# Reading a minibinder's interface with a Thiothrix TPM domain

The starting design is a 94-residue minibinder that lies across a helix and along a strand of its target, a TPM domain-containing protein from Thiothrix.

Target sequence: MKDNVTSLAAHTGSAKHTSVVEMLRQAIDDIEKGVDDYYPNKAVLLLLDDKNDKYRPGFYNAGMKASEMTALTKIMSDKFSLAVSGIIEL

Starting binder sequence: SAEELLDMADNGAFDELDVFELADKMDEAWDLLFPNNNGERMIFDIDDDDDDDDSERSRLMRVFAILSAKFEASLSRLASKSGGSSLAAAVLAR

The two are predicted to dock like this:
Amino acid sequence: MKDNVTSLAAHTGSAKHTSVVEMLRQAIDDIEKGVDDYYPNKAVLLLLDDKNDKYRPGFYNAGMKASEMTALTKIMSDKFSLAVSGIIEL
Amino acid sequence: SAEELLDMADNGAFDELDVFELADKMDEAWDLLFPNNNGERMIFDIDDDDDDDDSERSRLMRVFAILSAKFEASLSRLASKSGGSSLAAAVLAR
Repeated sequence: MKDNVTSLAAHTGSAKHTSVVEMLRQAIDDIEKGVDDYYPNKAVLLLLDDKNDKYRPGFYNAGMKASEMTALTKIMSDKFSLAVSGIIEL
Repeated sequence: SAEELLDMADNGAFDELDVFELADKMDEAWDLLFPNNNGERMIFDIDDDDDDDDSERSRLMRVFAILSAKFEASLSRLASKSGGSSLAAAVLAR
């Protein structure tokens, strides 16, 4: 049964088919509620528009220096590689 | 300053910097290129052209690219032994 109020967190707890907008709405809600006692004060949002035979990466920055954005993305890239290899769980 | 960063690039001065010094110079170059506030969206067109290779902005972009490449290499150094992510975390904590 599909819920008329689309809350992917309430639906699955793991939203594997969320649109970009729905993902952002869930992230805002989680942060505002302090889910997992997590109160981020810095963020980089990495985006990709690959329509129309173009590859257009973009980003938003909240409170981060260039070196910090690079360092955080390096940490996350390493974690993704380990997760794909089955060494860690995210 | 832009003049100082451009002079350092011409003299190969970045080769002697550690990861924290590279981070500082990279941040300086970024702030000169993008003196923007938080929350501002940036979109990069991958098929962009450099219309003016001589402009100060174009030269500073190349300096930033050099700093970024050296910084990334420094973050990756010893990563196979466990050091790369640790250096990235140390940069975040500085």

Every structure and outcome here reflects how a prediction model sees the interface, and none is measured in a lab.

The binder's helices 2, 3 and 4 rest against the target helix that begins at A66. Binder D27 hydrogen-bonds to the start of that helix, while binder W30 lies against target F59, A66 and M69. Alongside, the binder's strand 1 and the loop before it pair backbone to backbone with target P57, F59 and N61. Each candidate is made from the best design so far, and edits always name binder residues.

## The target helix and the neighboring strand

The first candidate is D27F/E72S/S85Y. Binder D27 touches target K65 and hydrogen-bonds to A66 and S67, binder E72 grazes target T70 and K74, and binder S85 hydrogen-bonds to target D78. The modelled interaction gets much weaker, and no reliable pose emerges. Aspartate suits the exposed backbone NH groups at the start of a helix, whereas phenylalanine cannot satisfy them. That loss is a plausible cause, though the other edits may contribute.

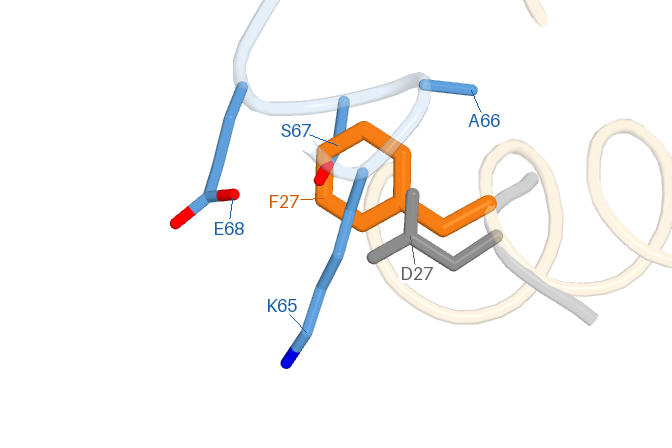
D27F, overlaid on the earlier pose, with the old side chain gray, the new one orange and target K65, A66, S67 and E68 blue. Here and below, any dashes link polar atoms that lie close in one sampled model; the discussion ignores those that don't recur across predictions.

In N38D/I46E/S76E, the edits replace an asparagine bonded to the backbone of target G63, a loop isoleucine against target Y55 and P57, and a helix 3 serine skimming target K74. By the score, the candidate is about level. Binder D38 loses its bond, but E46 bonds to the backbone of target Y55, and binder E76 leans on target K74. Gains and losses may cancel, and the starting design stays.

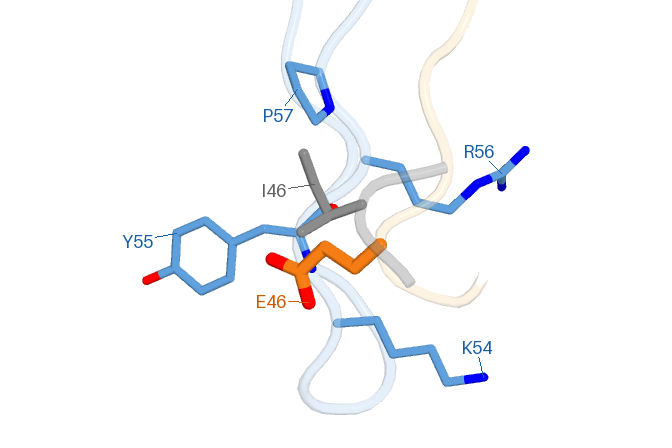
I46E beside target K54, Y55, R56 and P57.

F44W/F71T/L92N changes hydrophobic residues in strand 1, helix 3 and helix 4. Binder F44 pairs with target P57 and touches F59, binder F71 covers target S67 and T70, and binder L92 meets target E68, A71 and L72. This candidate is far less likely to bind, by the model. Binder W44 keeps the old contacts, but T71 and N92 hardly reach the target, suggesting that these polar replacements leave its helix poorly covered.

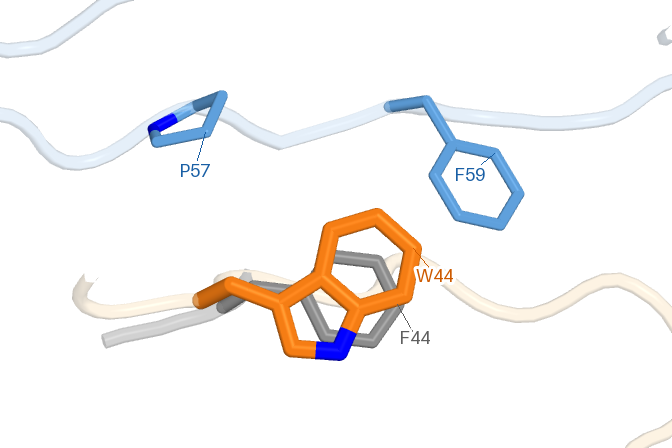
F44W next to target P57 and F59.

I46L/E72I revisits the isoleucine on target Y55 and P57 and the glutamate near target T70. The modelled interaction is essentially unchanged, and neither edit is kept. Binder L46 holds the same partners, as one might expect of a similar side chain. Binder I72 settles against target T70 without evident benefit.

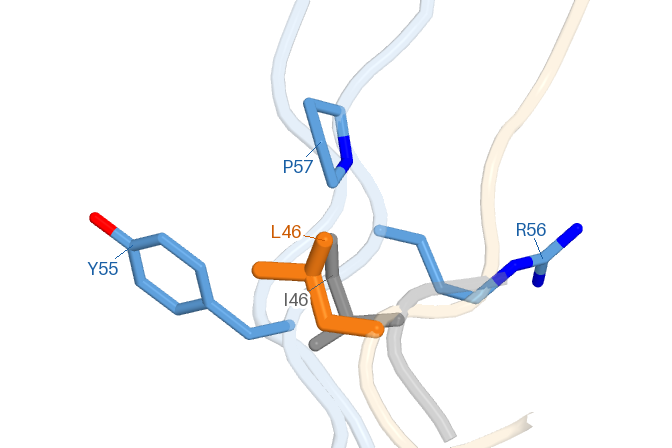
I46L with target Y55, R56 and P57.

The same two residues, with the same partners, change in I46F/E72T. The pair is expected neither to help nor to hurt and is set aside. Binder F46 keeps only target P57, and binder T72 brushes target T70. Both positions appear tolerant of varied chemistry.

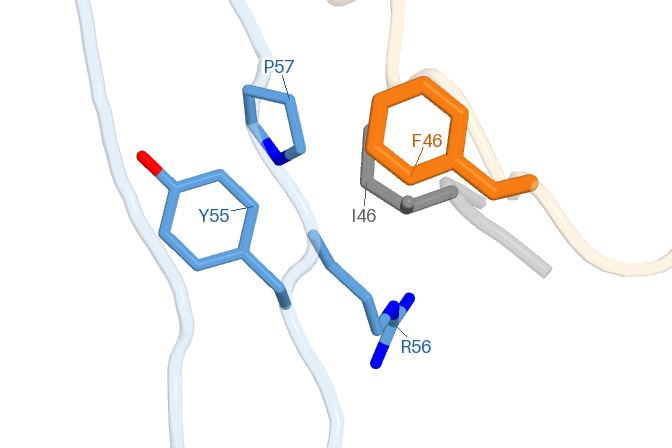
I46F near target Y55, R56 and P57.

W30L/G39H/A88Y alters the tryptophan bridging the target's strand and helix, the glycine paired with target N61, and the alanine against target A71 and I75. By the score it is far inferior, and the model cannot place the binder with confidence. Leucine may underfill the tryptophan's space, histidine may strain the loop, and tyrosine may crowd a close helix contact. Their effects cannot be separated.

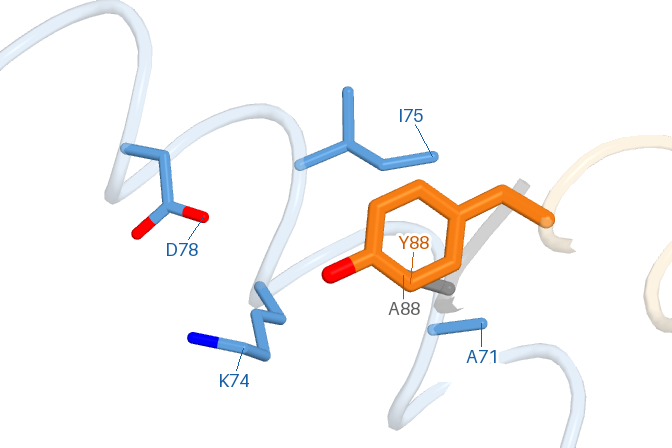
A88Y among target A71, K74, I75 and D78.

## The binder's loops and strand pairing

Next comes N38D/A79D/A89D. Binder N38 bonds to target G63, binder A79 sits in a loop without a steady partner, and binder A89 only grazes target I75. The modelled interaction gets stronger, making this the best design so far. None of the aspartates makes a firm contact, but binder E40 and R41 gain hydrogen bonds to target N61 and Y60, respectively. A loop adjustment or attraction to the target's lysines might help, though the contacts do not settle it.

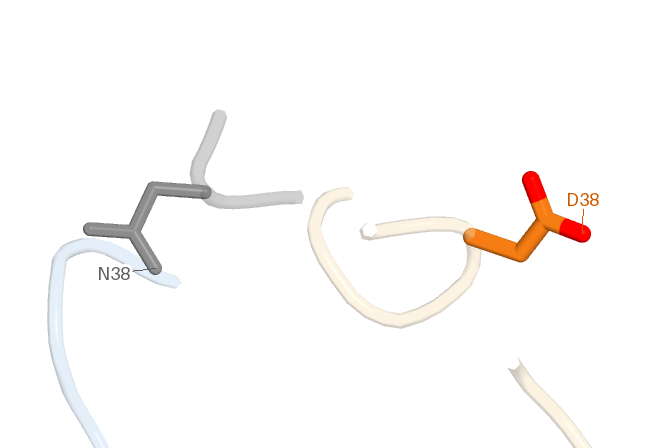
N38D, with the old binder overlaid on the new pose and no target residue near enough to draw.

F44K/F64I replaces a phenylalanine lying on target P57 and F59 and another, in helix 3, that now just skims target A66. These edits are expected to hurt and are dropped. Binder K44 loses both the packing and the backbone bond to target P57, binder I64 has no stable partner, and the recently gained loop bonds disappear. The strand pairing seems to loosen, but either edit could be responsible.

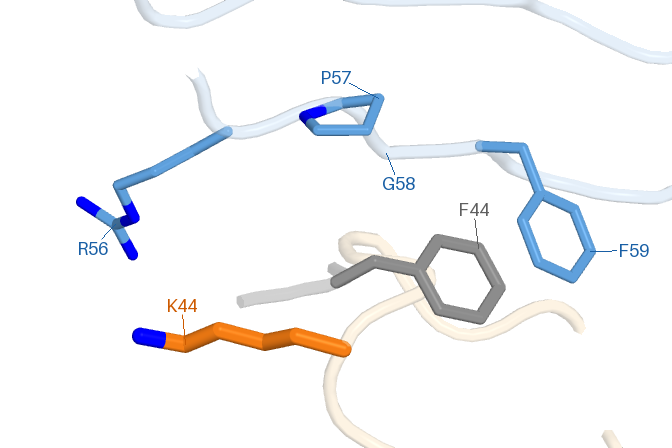
F44K alongside target R56, P57, G58 and F59.

D27S/I43R/D89I changes the aspartate capping the target helix, the strand isoleucine on target R56, and the aspartate near target I75. Binding becomes much less likely, by the model, which finds no dependable arrangement. Serine lacks the charge and reach of the original cap, and the new arginine may repel target R56.

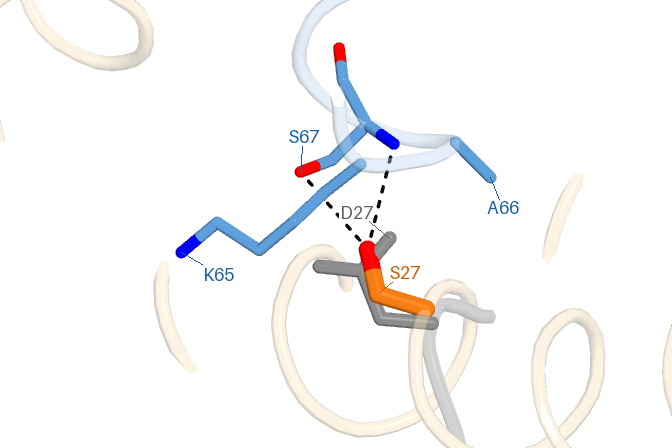
D27S at target K65, A66 and S67.

In E40R/G84I, both edits lie in loops: binder E40 pairs through its backbone with target N61, while binder G84 has no lasting contact. The candidate is superior by the score and is carried forward. Binder I84 reaches target D78, K79 and L82. Although binder R40 only brushes the target strand, its neighbors N37 and G39 bond to target N61, and binder D38 bonds to target G63. Added nonpolar coverage of the helix and the rearranged loop may both contribute.

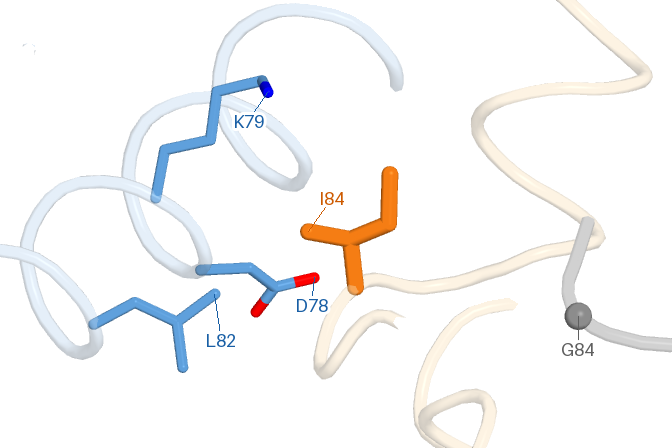
G84I with target D78, K79 and L82, the old binder overlaid on the new pose.

## Helix 4 and the flanking loops

F44M/S85K/L92Q edits the ring on target P57 and F59, the serine at target K74 and D78, and the leucine among target E68, A71, L72 and I75. The modelled interaction weakens sharply. Binder M44 keeps only its backbone bond, K85 loses steady contact, and Q92 scarcely touches the target. As with asparagine earlier, a polar amide seems a poor substitute for this leucine, though the other losses may matter too.

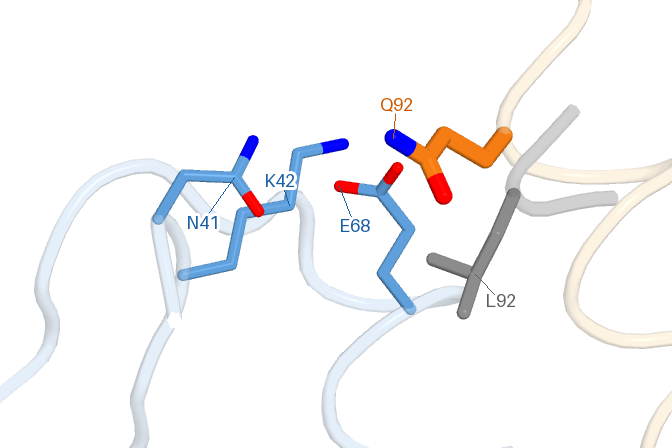
L92Q near target N41, K42 and E68, the old binder overlaid on the new pose.

Before the edits N37A/I46D/E72I, binder N37 bonds to target N61, binder I46 has no steady partner, and binder E72 rests on target T70. The model finds binding about as likely as before, so the best design so far stands. Alanine gives up the hydrogen bond, while the contacts at the other two positions are unchanged. That side-chain bond therefore looks dispensable.

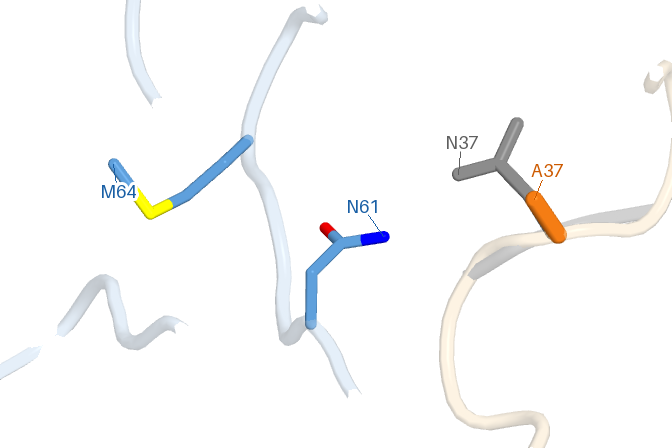
N37A beside target N61 and M64.

R41L/F44K/V91I changes the arginine on target Y60, the phenylalanine on target P57 and F59, and the valine on target S67 and A71. Together the edits are expected to help, and all are kept. Binder L41 and I91 retain their predecessors' partners, perhaps with a better nonpolar fit, while K44 again loses its hold on the strand. Since F44K appears in both an inferior and a superior candidate, its lost contacts seem affordable in some settings.

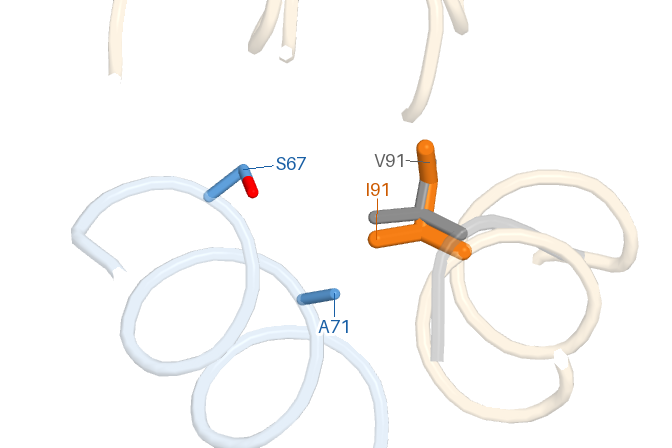
V91I facing target S67 and A71.

D38E/I43L/L78M makes conservative swaps at the aspartate bonded to target G63, the isoleucine skimming target R56 to G58, and a loop leucine near target K74 and D78. The modelled interaction holds about steady, and the edits are not retained. Binder E38 keeps the bond, L43 stays marginal, and M78 has no consistent contact. Binder I84, by now resting only on target D78, adds target I75, K79 and L82 to no clear advantage. Similar chemistry probably explains the similar outcome.

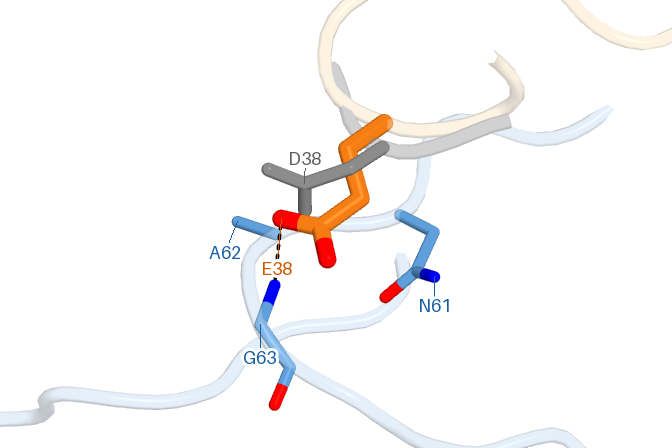
D38E with target N61, A62 and G63.

L41R/I84L/D89N alters residues that touch target Y60, rest on target D78 and graze target I75, respectively. It roughly ties by the score and is not carried forward. Binder L84 contacts target D78 and K79, while binder R41 and N89 make only glancing contact. Restoring arginine at little apparent cost suggests that leucine is not essential at binder position 41.

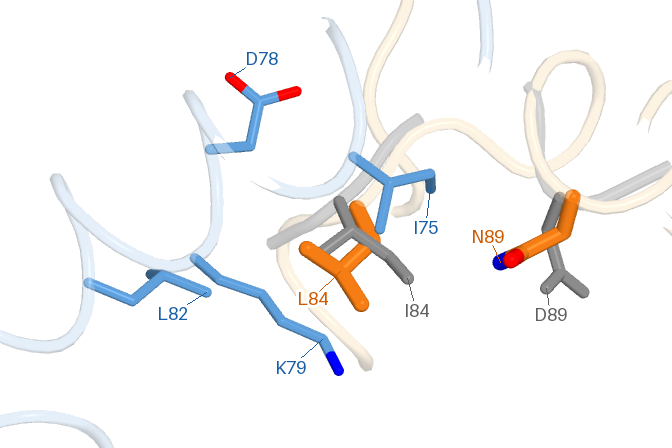
I84L and D89N near target I75, D78, K79 and L82.

A23H/R40F/L92K replaces a helix 2 alanine close to target S67, an arginine brushing target F59 and Y60, and the leucine set among target E68, A71, L72 and I75. The combination is expected to hurt greatly, and the binder's placement becomes uncertain. Lysine would bring charge into a largely nonpolar patch, consistent with the earlier polar replacements there, although the new histidine could also crowd the start of the target helix.

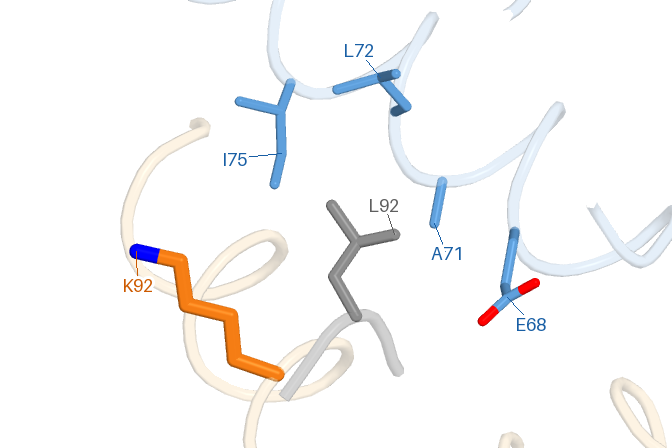
L92K, overlaid on the earlier pose, with target E68, A71, L72 and I75.

## The whole interface

The best design overall carries N38D/E40R/R41L/F44K/A79D/G84I/A89D/V91I. Its modelled interaction is far stronger than that of the starting design, and its interface is predicted with confidence.

Final binder sequence: SAEELLDMADNGAFDELDVFELADKMDEAWDLLFPNNDGRLMIKDIDDDDDDDDSERSRLMRVFAILSAKFEASLSRLDSKSGISSLADAILAR

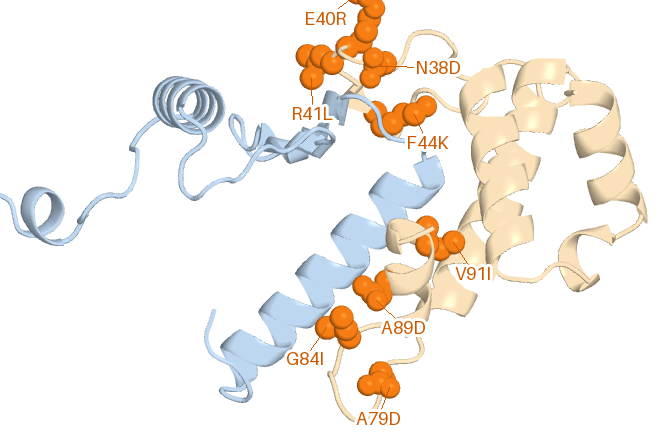
The final complex, with the target pale blue, the binder pale orange and side chains that differ from the start shown as orange spheres.

The predictions favor a binder that caps the target helix and covers its face. Binder D27 supplies the cap, W30 bridges helix and strand, and M26, F71, L75, I91 and L92 provide hydrophobic coverage, with a small A88 where the helices come close. An aliphatic side chain at binder position 84 extends that surface toward target D78. Along the target strand, the favored design keeps backbone pairing through binder G39 and M42, while binder positions 37, 38, 41, 46 and 72 allow some variety.

Because edits always come in groups, these preferences remain inferences. The predictions argue most consistently against replacing binder D27 or making L92 polar or charged, and more tentatively against shrinking W30 or F71 or adding bulk at G39, S85 or A88.